# Designing a nanobody against a Bacillota AsnC-family protein

Our target was a possible transcriptional regulatory protein of the AsnC family, from Bacillota; the sequence may be one domain of it. Residues are numbered sequentially along each chain.

Target sequence: MGVEAYRFAVNIEKKENKQAIKEKLLELGGILISEDVCGRINIDFCYEEGIIEVLMENPYEIHKELRGVENISNVKNQLRVYMRIAKPNSEKVIDKLMVLLSDINSYFGIKGILDLITGKKVDICDYTEFKNDFIKAKIEFETFYSGIPYPIKCHEVFPKYREIMGEK

Starting nanobody, the first baseline: DVQLVESGGGVVQPGGSLRLSCVASGYTRHLHLMGWYRQAPGKEREKVAHIFGSRLTSYADSAKGRFTISRDESKNTVYLQMNSLRPEDTAAYYCRARDFSRSEEYWGQGTLVTVSS

Predicted structure:
Amino acid sequence: MGVEAYRFAVNIEKKENKQAIKEKLLELGGILISEDVCGRINIDFCYEEGIIEVLMENPYEIHKELRGVENISNVKNQLRVYMRIAKPNSEKVIDKLMVLLSDINSYFGIKGILDLITGKKVDICDYTEFKNDFIKAKIEFETFYSGIPYPIKCHEVFPKYREIMGEK
Amino acid sequence: DVQLVESGGGVVQPGGSLRLSCVASGYTRHLHLMGWYRQAPGKEREKVAHIFGSRLTSYADSAKGRFTISRDESKNTVYLQMNSLRPEDTAAYYCRARDFSRSEEYWGQGTLVTVSS
């Protein structure tokens, strides 16, 4: 369902170069979480401020949520890297994300960034607006699910909330 | 320390052109975002154009089609080419840079652009 996560996709120039992207992400401090026989690769960037989860190729949850998002016809021969950040994480993690995106752009080239909730292209140069969109999503989520500590991964959010609320 | 020094401002007639430059000194490889803001008398400072890295650009609607931002990383310099200038472009133009590794923001002192007949 995904209400606990802020999600976006990064389009880079070399879609057939998934292994090179994986190796570079690990060199940049990513932690390999899984690599399965279907070619799905999960890498986490863990900071005190939060966790940036990187999903390469067609992760099942992101694919379902992208149904109905239009205008990807101009994204030819590009690899789409899916990223998510659990909303309870600190908004200070967005500065860490900007450093990561700068490195990805330097090594591979970024063609565009897509907000997977709104379907809108993200203007990375408008850092304040991008960070404010995360803060807004975080505030809305925390209206219903407060008190969840960070750093935290998306799949840990609701189990942690239940623990805090005394549910077994 | 990062210091930003703008140049290239001046007085020009409507329809004219100016090229602004901003030279950064210090640890320029940590300047992930650079760009230009402007402030006209009695108005709030507003975004004009920004560049992320060396090629991802963004423009305010008022600048699109007339202004071009570019960056020469070997000279630690960001440029704003302003064409088809209008009286409403009259403002002080400020260079801005952001170092996301240090969460630091830098501003120049500004350069004045006056567009009048």
């Amino acid at each position: 369902m995904g209400v606990e996560a802020y999600r976006f996709a990064v389009n880079i120039e070399k879609k057939e170069n998934k292994q090179a992207i994986k190796e570079k992400l690990l060199e940049l401090g990513g932690i390999l979480i899984s690599e399965d026989v279907c070619g799905r690769i999960n890498i986490d960037f863990c900071y005190e401020e939060g966790i940036i989860e990187v999903l390469m190729e067609n992760p099942y949850e992101i694919h379902k949520e992208l149904r109905g998002v239009e205008n990807i016809s101009n994204v030819k021969n590009q690899l789409r890297v899916y990223m998510r950040i659990a909303k309870p994480n600190s908004e200070k993690v967005i500065d860490k994300l900007m450093v990561l995106l700068s490195d990805i752009n330097s090594y591979f080239g970024i063609k565009g960034i897509l907000d997977l909730i709104t379907g809108k292209k993200v203007d990375i140069c408008d850092y304040t607006e991008f960070k404010n969109d995360f803060i807004k999503a975080k505030i809305e989520f925390e209206t219903f699910y407060s008190g969840i500590p960070y750093p935290i991964k998306c799949h840990e959010v609701f189990p942690k909330y239940r623990e805090i609320m005394g549910e077994k | 320390d990062v210091q930003l020094v703008e140049s290239g401002g001046g007085v020009v007639q409507p329809g004219g052109s100016l090229r602004l430059s901003c030279v950064a000194s210090g640890y320029t490889r940590h300047l992930h975002l650079m760009g230009w803001y402007r402030q006209a008398p009695g108005k709030e400072r507003e975004k004009v154009a920004h560049i992320f890295g060396s090629r991802l650009t963004s423009y305010a609607d008022s600048a699109k089609g007339r202004f071009t931002i570019s960056r020469d990383e070997s000279k630690n310099t960001v440029y704003l080419q302003m064409n088809s200038l209008r009286p409403e472009d009259t403002a002080a133009y400020y260079c801005r840079a952001r170092d996301f590794s240090r969460s630091e923001e830098y501003w120049g002192q500004g350069t004045l652009v006056t567009v009048s007949s």

Every structure and every binding outcome here was computed by a prediction model, not measured in a laboratory.

## Around C125 and D123, and across to D95

Trial 1 made two changes, L33Q in CDR1 and S58F in CDR2. Together they were predicted to diminish binding greatly, so the baseline stayed. In the baseline, L33 sat against the target's C125, while S58 hydrogen-bonded to D123 and also touched C125. The model could not place the double variant with confidence. One likely reason is that phenylalanine, being nonpolar, could not replace the serine's hydrogen bond. The pair was tested together, so neither change can be blamed alone.

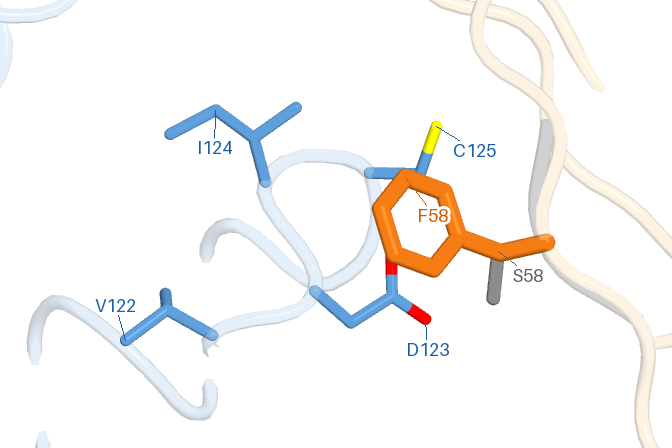
Close-up of S58F laid onto the earlier design's pose, with the old side chain in gray, the new one in orange and the target's V122, D123, I124 and C125 in blue. In every panel, a dashed line is a polar contact in that particular model; the description keeps to bonds found in a majority of the models.

Trial 2 moved to CDR3 with a single change, S103N. It was predicted to bind far more weakly, and the baseline was kept. S103 had hydrogen-bonded to the target's D95, on a helix. Asparagine is also polar, yet the model found no placement it trusted. Its larger size may have been the problem, though the contacts cannot confirm that.

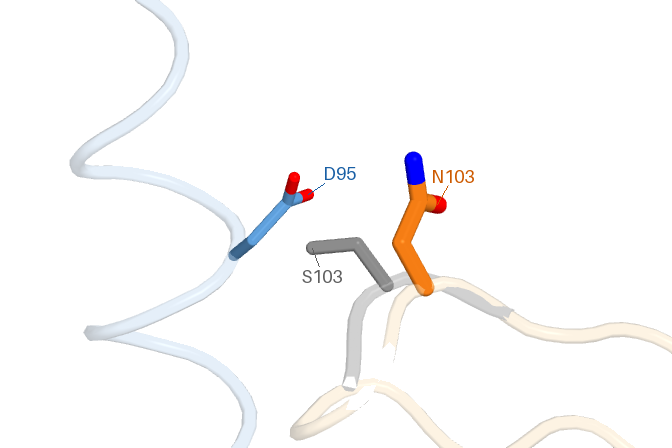
Close-up of S103N beside the target's D95.

Trial 3 returned to CDR2 with L56M and S58L. The pair was expected to reduce affinity, plainly though not drastically, and was not carried forward. M56 still touched the target's I110 and I124 but lost N105. L58 gave up the hydrogen bond to D123 and made only faint contact with I124 and C125, which is plausible for a nonpolar side chain beside an acid. The whole pose also shifted. F52 gained a hydrogen bond from its backbone to N105 and R55 moved against N105, but R98 lost its contacts with D95 and Y127, and F100 came away from D95.

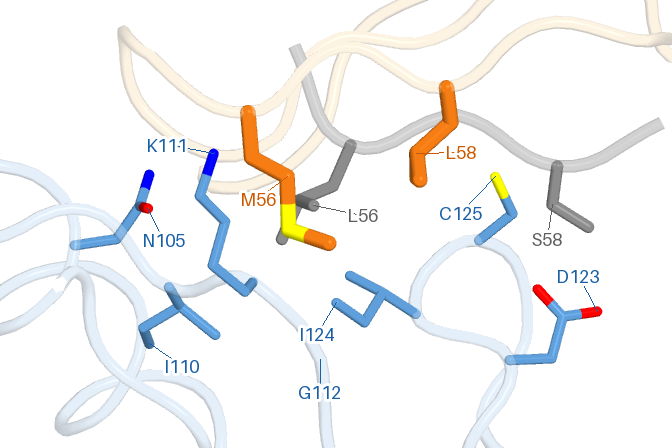
Close-up of L56M and S58L with the target's N105, I110, K111, G112, D123, I124 and C125.

## CDR1 and CDR3 along the target's helices

Trial 4 combined H30R in CDR1 with R98M in CDR3. It was predicted to bind more tightly and became the new baseline. H30 had made no steady contact; R30 formed a salt bridge with the target's D103, a natural match of opposite charges. At position 98 the arginine's salt bridge with D95 was lost, while the methionine kept the contact with Y127. R55, itself unchanged, also picked up a salt bridge with E13. The gain belongs to the pair, since neither change was tried alone.

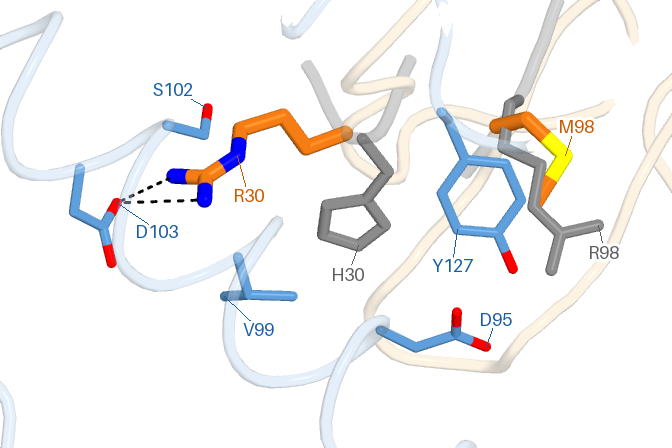
Close-up of R98M and H30R with the target's D95, V99, S102, D103 and Y127.

Trial 5 was S101P, in CDR3. This one was predicted to be very harmful, and the baseline stood. S101 had only grazed the target's K96 and V99, so there was little contact to lose, yet the model no longer gave a trustworthy pose. Proline is rigid, and it may have disturbed the shape of the loop.

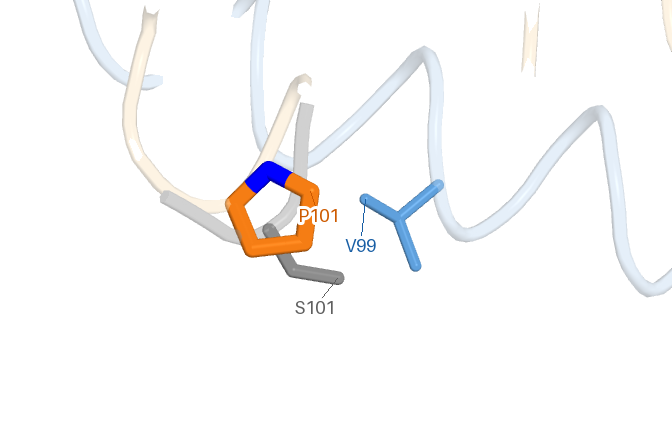
Close-up of S101P beside the target's V99.

Trial 6 changed its neighbor, F100I. Predicted binding was again strongly diminished, and the change was dropped. F100 had rested against the target's D95, M98 and Y127. Isoleucine is nonpolar too, but it is not aromatic, and the loss of the ring is the likeliest reason that no reliable pose came back.

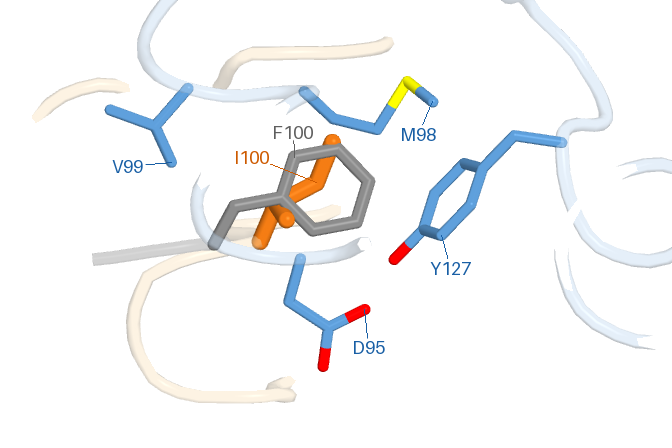
Close-up of F100I with the target's D95, M98, V99 and Y127.

Trial 7 went back to position 101 with S101E. It was expected to enhance affinity, and it replaced the baseline. Where the serine had only brushed K96 and V99, the glutamate settled against V99. Its longer side chain probably helped it reach. It is tempting to invoke its charge and nearby K96, but no salt bridge appeared between them.

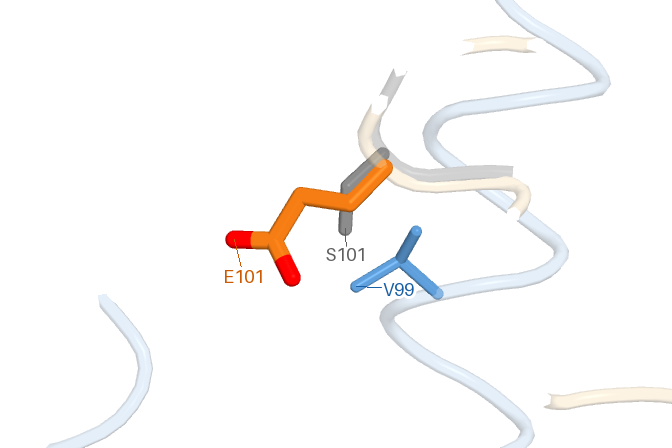
Close-up of S101E beside the target's V99.

## CDR1 and CDR2 near D103 and N105

Trial 8 tested R30W in CDR1, on its own. The variant was predicted to bind more weakly, so R30 stayed. The arginine's salt bridge with the target's D103 disappeared, and W30 made no steady contact in its place. H32 also lost its contact with S102. Tryptophan carries no charge to offer the aspartate, which probably explains the loss.

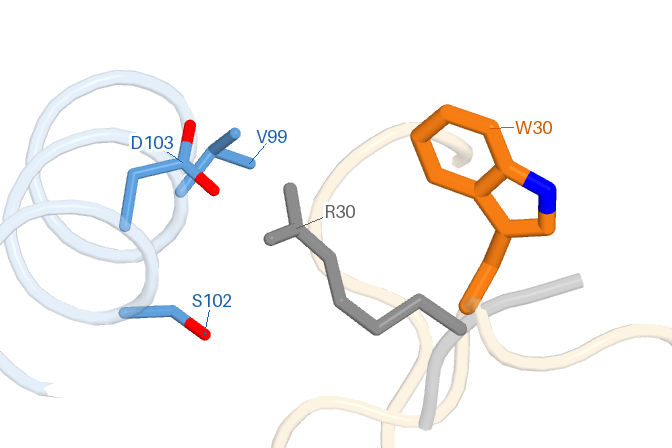
Close-up of R30W with the target's V99, S102 and D103.

Trial 9 trimmed a CDR2 side chain, R55A. It was predicted to be harmless, with binding about the same, and the baseline was left as it was. By now the side chain of R55 was hydrogen-bonding to the target's backbone at N105 and S106. A55 touched nothing steadily, and H32 again lost S102. The arginine's hydrogen bonds may therefore have been worth little overall.

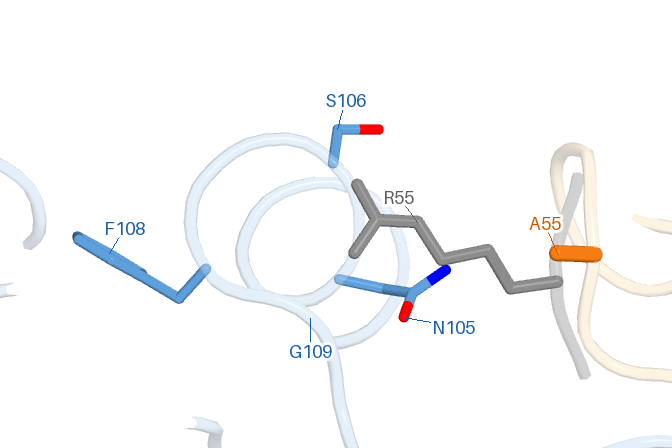
Close-up of R55A with the target's N105, S106, F108 and G109.

Trial 10 paired L56F with S58R, both in CDR2. The model expected a large reduction in affinity, and the pair was rejected. On contacts alone that is surprising. F56 kept I110 and I124 and added C125; R58 stayed near D123 and C125 and formed a salt bridge with D123; F100 even regained D95. The contacts do not explain the loss, and the two changes cannot be separated.

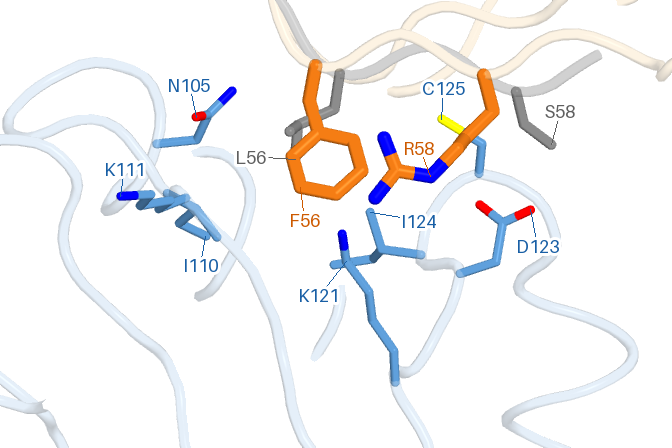
Close-up of L56F and S58R with the target's N105, I110, K111, K121, D123, I124 and C125.

Trial 11 joined L33T in CDR1 to F100Y in CDR3. Together they were predicted to be severely harmful, and neither was kept. L33 had been sitting against the target's C125, and F100 against M98 and Y127. The model had no firm pose for the variant. Both replacements bring a polar hydroxyl to a nonpolar position, which may have hurt, but the share of each is unknown.

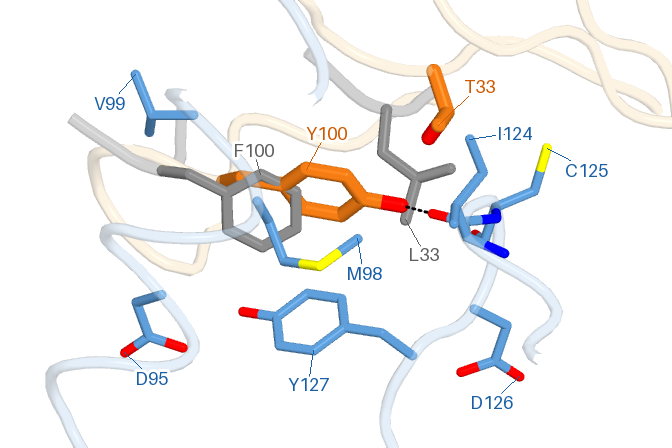
Close-up of F100Y and L33T with the target's D95, M98, V99, I124, C125, D126 and Y127.

Trial 12 came back to position 55 with R55N. This change was predicted to boost binding greatly, and it became the baseline. The arginine's hydrogen bonds to the backbone of N105 and S106 gave way to one between N55 and N105, and F100 regained its contact with D95. A short, polar side chain seems to suit N105, but these modest differences do not fully account for so large a gain.

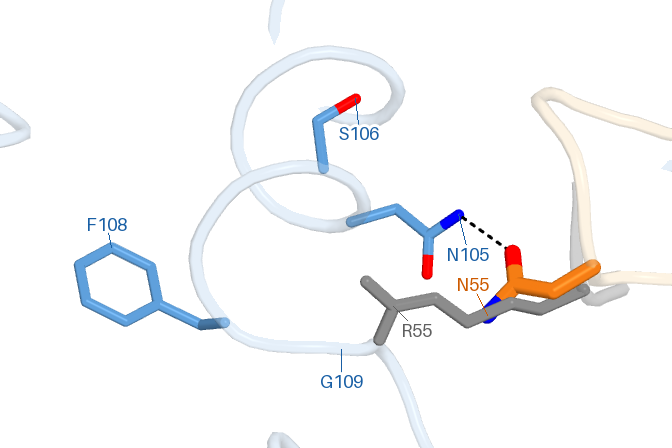
Close-up of R55N with the target's N105, S106, F108 and G109.

## The middle of CDR2 and the length of CDR3

Trial 13 combined I51R in CDR2 with M98V in CDR3. Predicted binding fell sharply, and the baseline held. Position 51 only skimmed the target's C125 both before and after. The binder's M98 had rested on the target's Y127, whereas V98 hardly reached it, as its shorter side chain might suggest. That is a small loss beside a large drop, and the arginine's part in it is unresolved.

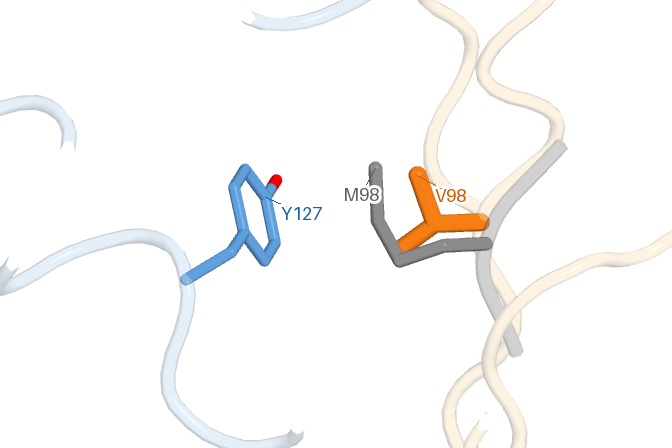
Close-up of M98V beside the target's Y127.

Trial 14 was E104T, near the end of CDR3. It was predicted to make almost no difference, and the baseline was retained. Neither the glutamate nor the threonine made steady contact with the target, so a flat result fits.

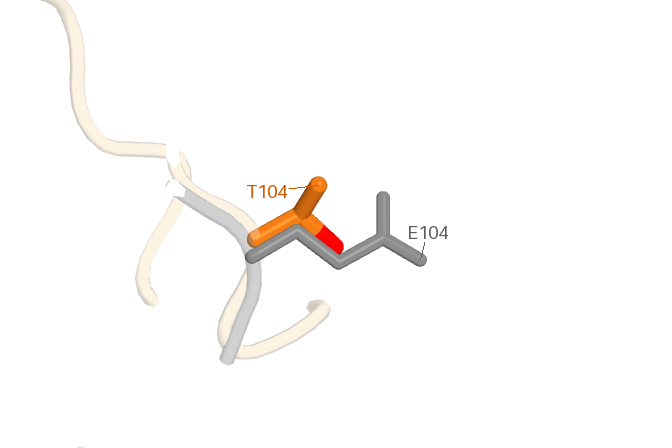
Close-up of E104T, with no target residue close enough to be drawn.

Trial 15 paired R30H in CDR1 with F52W in CDR2. It was predicted to bind far more weakly and was set aside. R30 had its salt bridge with D103; F52 lay against the target's M98, L101, S102 and I124. No dependable pose emerged. The larger tryptophan may have fitted poorly, but this trial alone could not separate it from R30H.

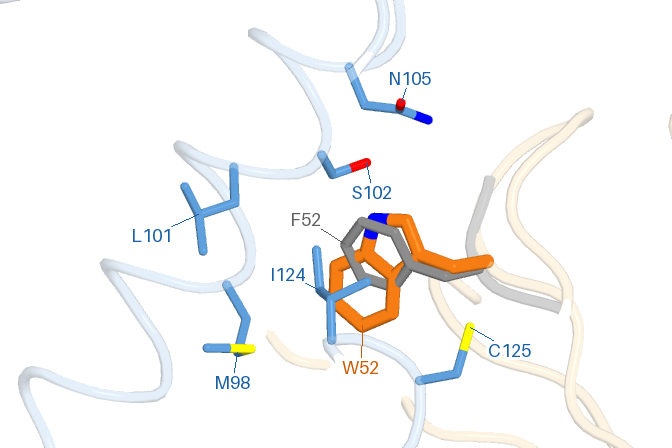
Close-up of F52W with the target's M98, L101, S102, N105, I124 and C125.

Trial 16 did separate it, testing F52W alone. The change by itself was expected to reduce affinity greatly, so F52 remained. This time there was a pose to read. W52 kept M98, S102 and I124 but lost L101, and L56 lost I124. H50 gained a hydrogen bond to the backbone of C125, which evidently did not compensate. Tryptophan's extra bulk is the simplest explanation.

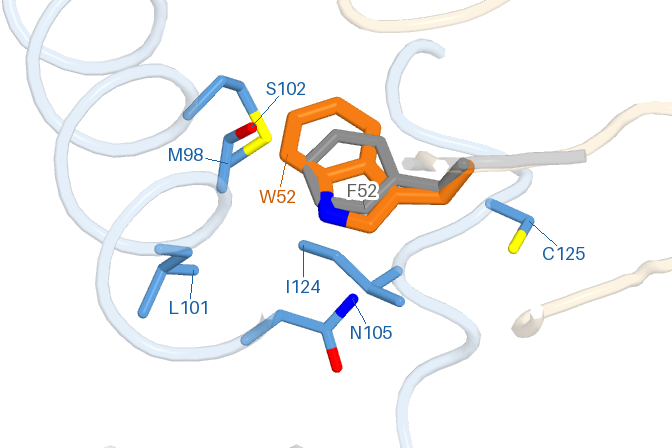
Close-up of F52W, tested alone, with the target's M98, L101, S102, N105, I124 and C125.

Trial 17 combined R30Y in CDR1 with N55E in CDR2. The pair was predicted to be very harmful, and the baseline was unchanged. It put at risk the salt bridge from R30 to D103 and the hydrogen bond from N55 to N105, and the model could not settle on a pose. Tyrosine lacks arginine's positive charge, a likely handicap beside D103, though N55E may have contributed.

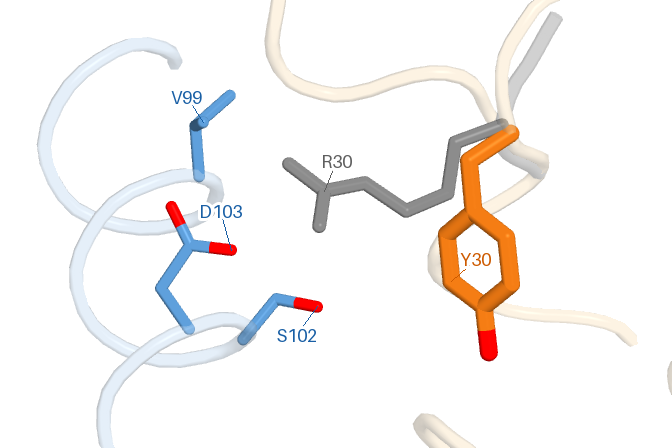
Close-up of R30Y laid onto the earlier design's pose, with the target's V99, S102 and D103.

Trial 18 joined F52P in CDR2 to F100Y in CDR3. Binding was predicted to diminish greatly, and the baseline survived. F52 and F100 both touched the target's M98, with F52 reaching on to I124 and F100 to Y127. The variant had no convincing pose. Proline offers no aromatic ring at position 52, a probable cost, but F100Y was changed at the same time.

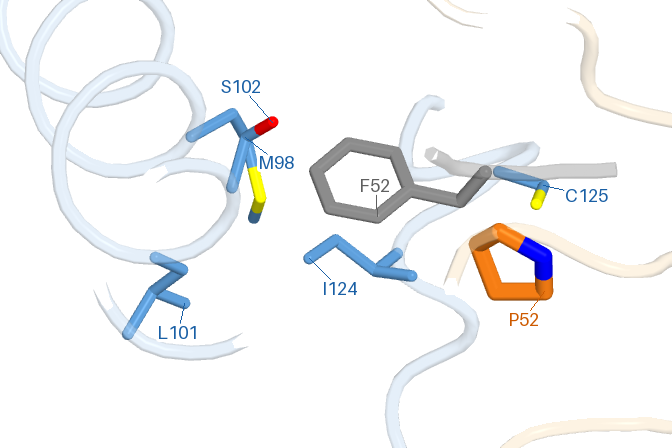
Close-up of F52P with the target's M98, L101, S102, I124 and C125.

The overall best was therefore the design from trial 12, carrying H30R, R98M, S101E and R55N. It was predicted to bind far more tightly than the starting nanobody.

Final design: DVQLVESGGGVVQPGGSLRLSCVASGYTRRLHLMGWYRQAPGKEREKVAHIFGSNLTSYADSAKGRFTISRDESKNTVYLQMNSLRPEDTAAYYCRAMDFERSEEYWGQGTLVTVSS

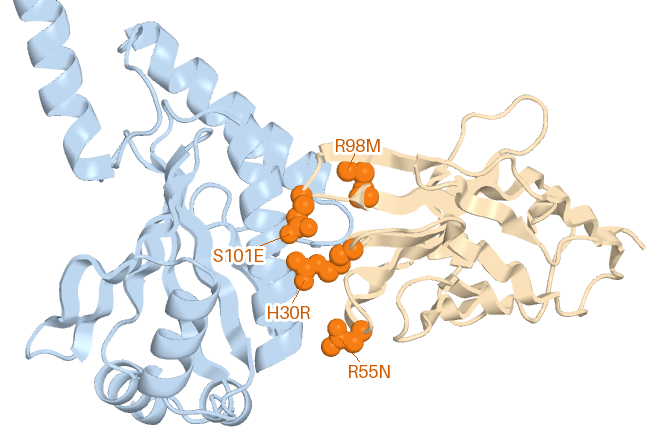
The whole final complex, with the target in pale blue, the binder in pale orange and the side chains that differ from the start as orange spheres.

## What this target wants from a binder

The predictions favored an aromatic, nonpolar core. F52 lay across M98, L101, S102 and I124, and F100 across D95, M98 and Y127. Phenylalanine was the best residue tried at both. F52W and F100I failed alone; F100Y failed only in company, so its own effect is open. L33 and L56 added nonpolar contact near C125 and I124, and their replacements lost only in pairs.

Around that core, the predictions favored matched polar groups. Position 30 wanted a positive charge for D103, and R30W alone weakened predicted binding. Position 55 wanted a short, polar, uncharged side chain near N105: asparagine did far better than arginine, while alanine merely equaled arginine. S103, by D95, did not tolerate asparagine. S58, by D123 and C125, is best left small and polar, though its larger replacements always came with a second change.

At position 101, glutamate was favored and proline is one to avoid. Methionine at 98 suited Y127, but it was only ever tested alongside other changes. K47, which formed a salt bridge with D126, and H32 and H50 were never varied, so keeping them is the cautious choice, not a tested one.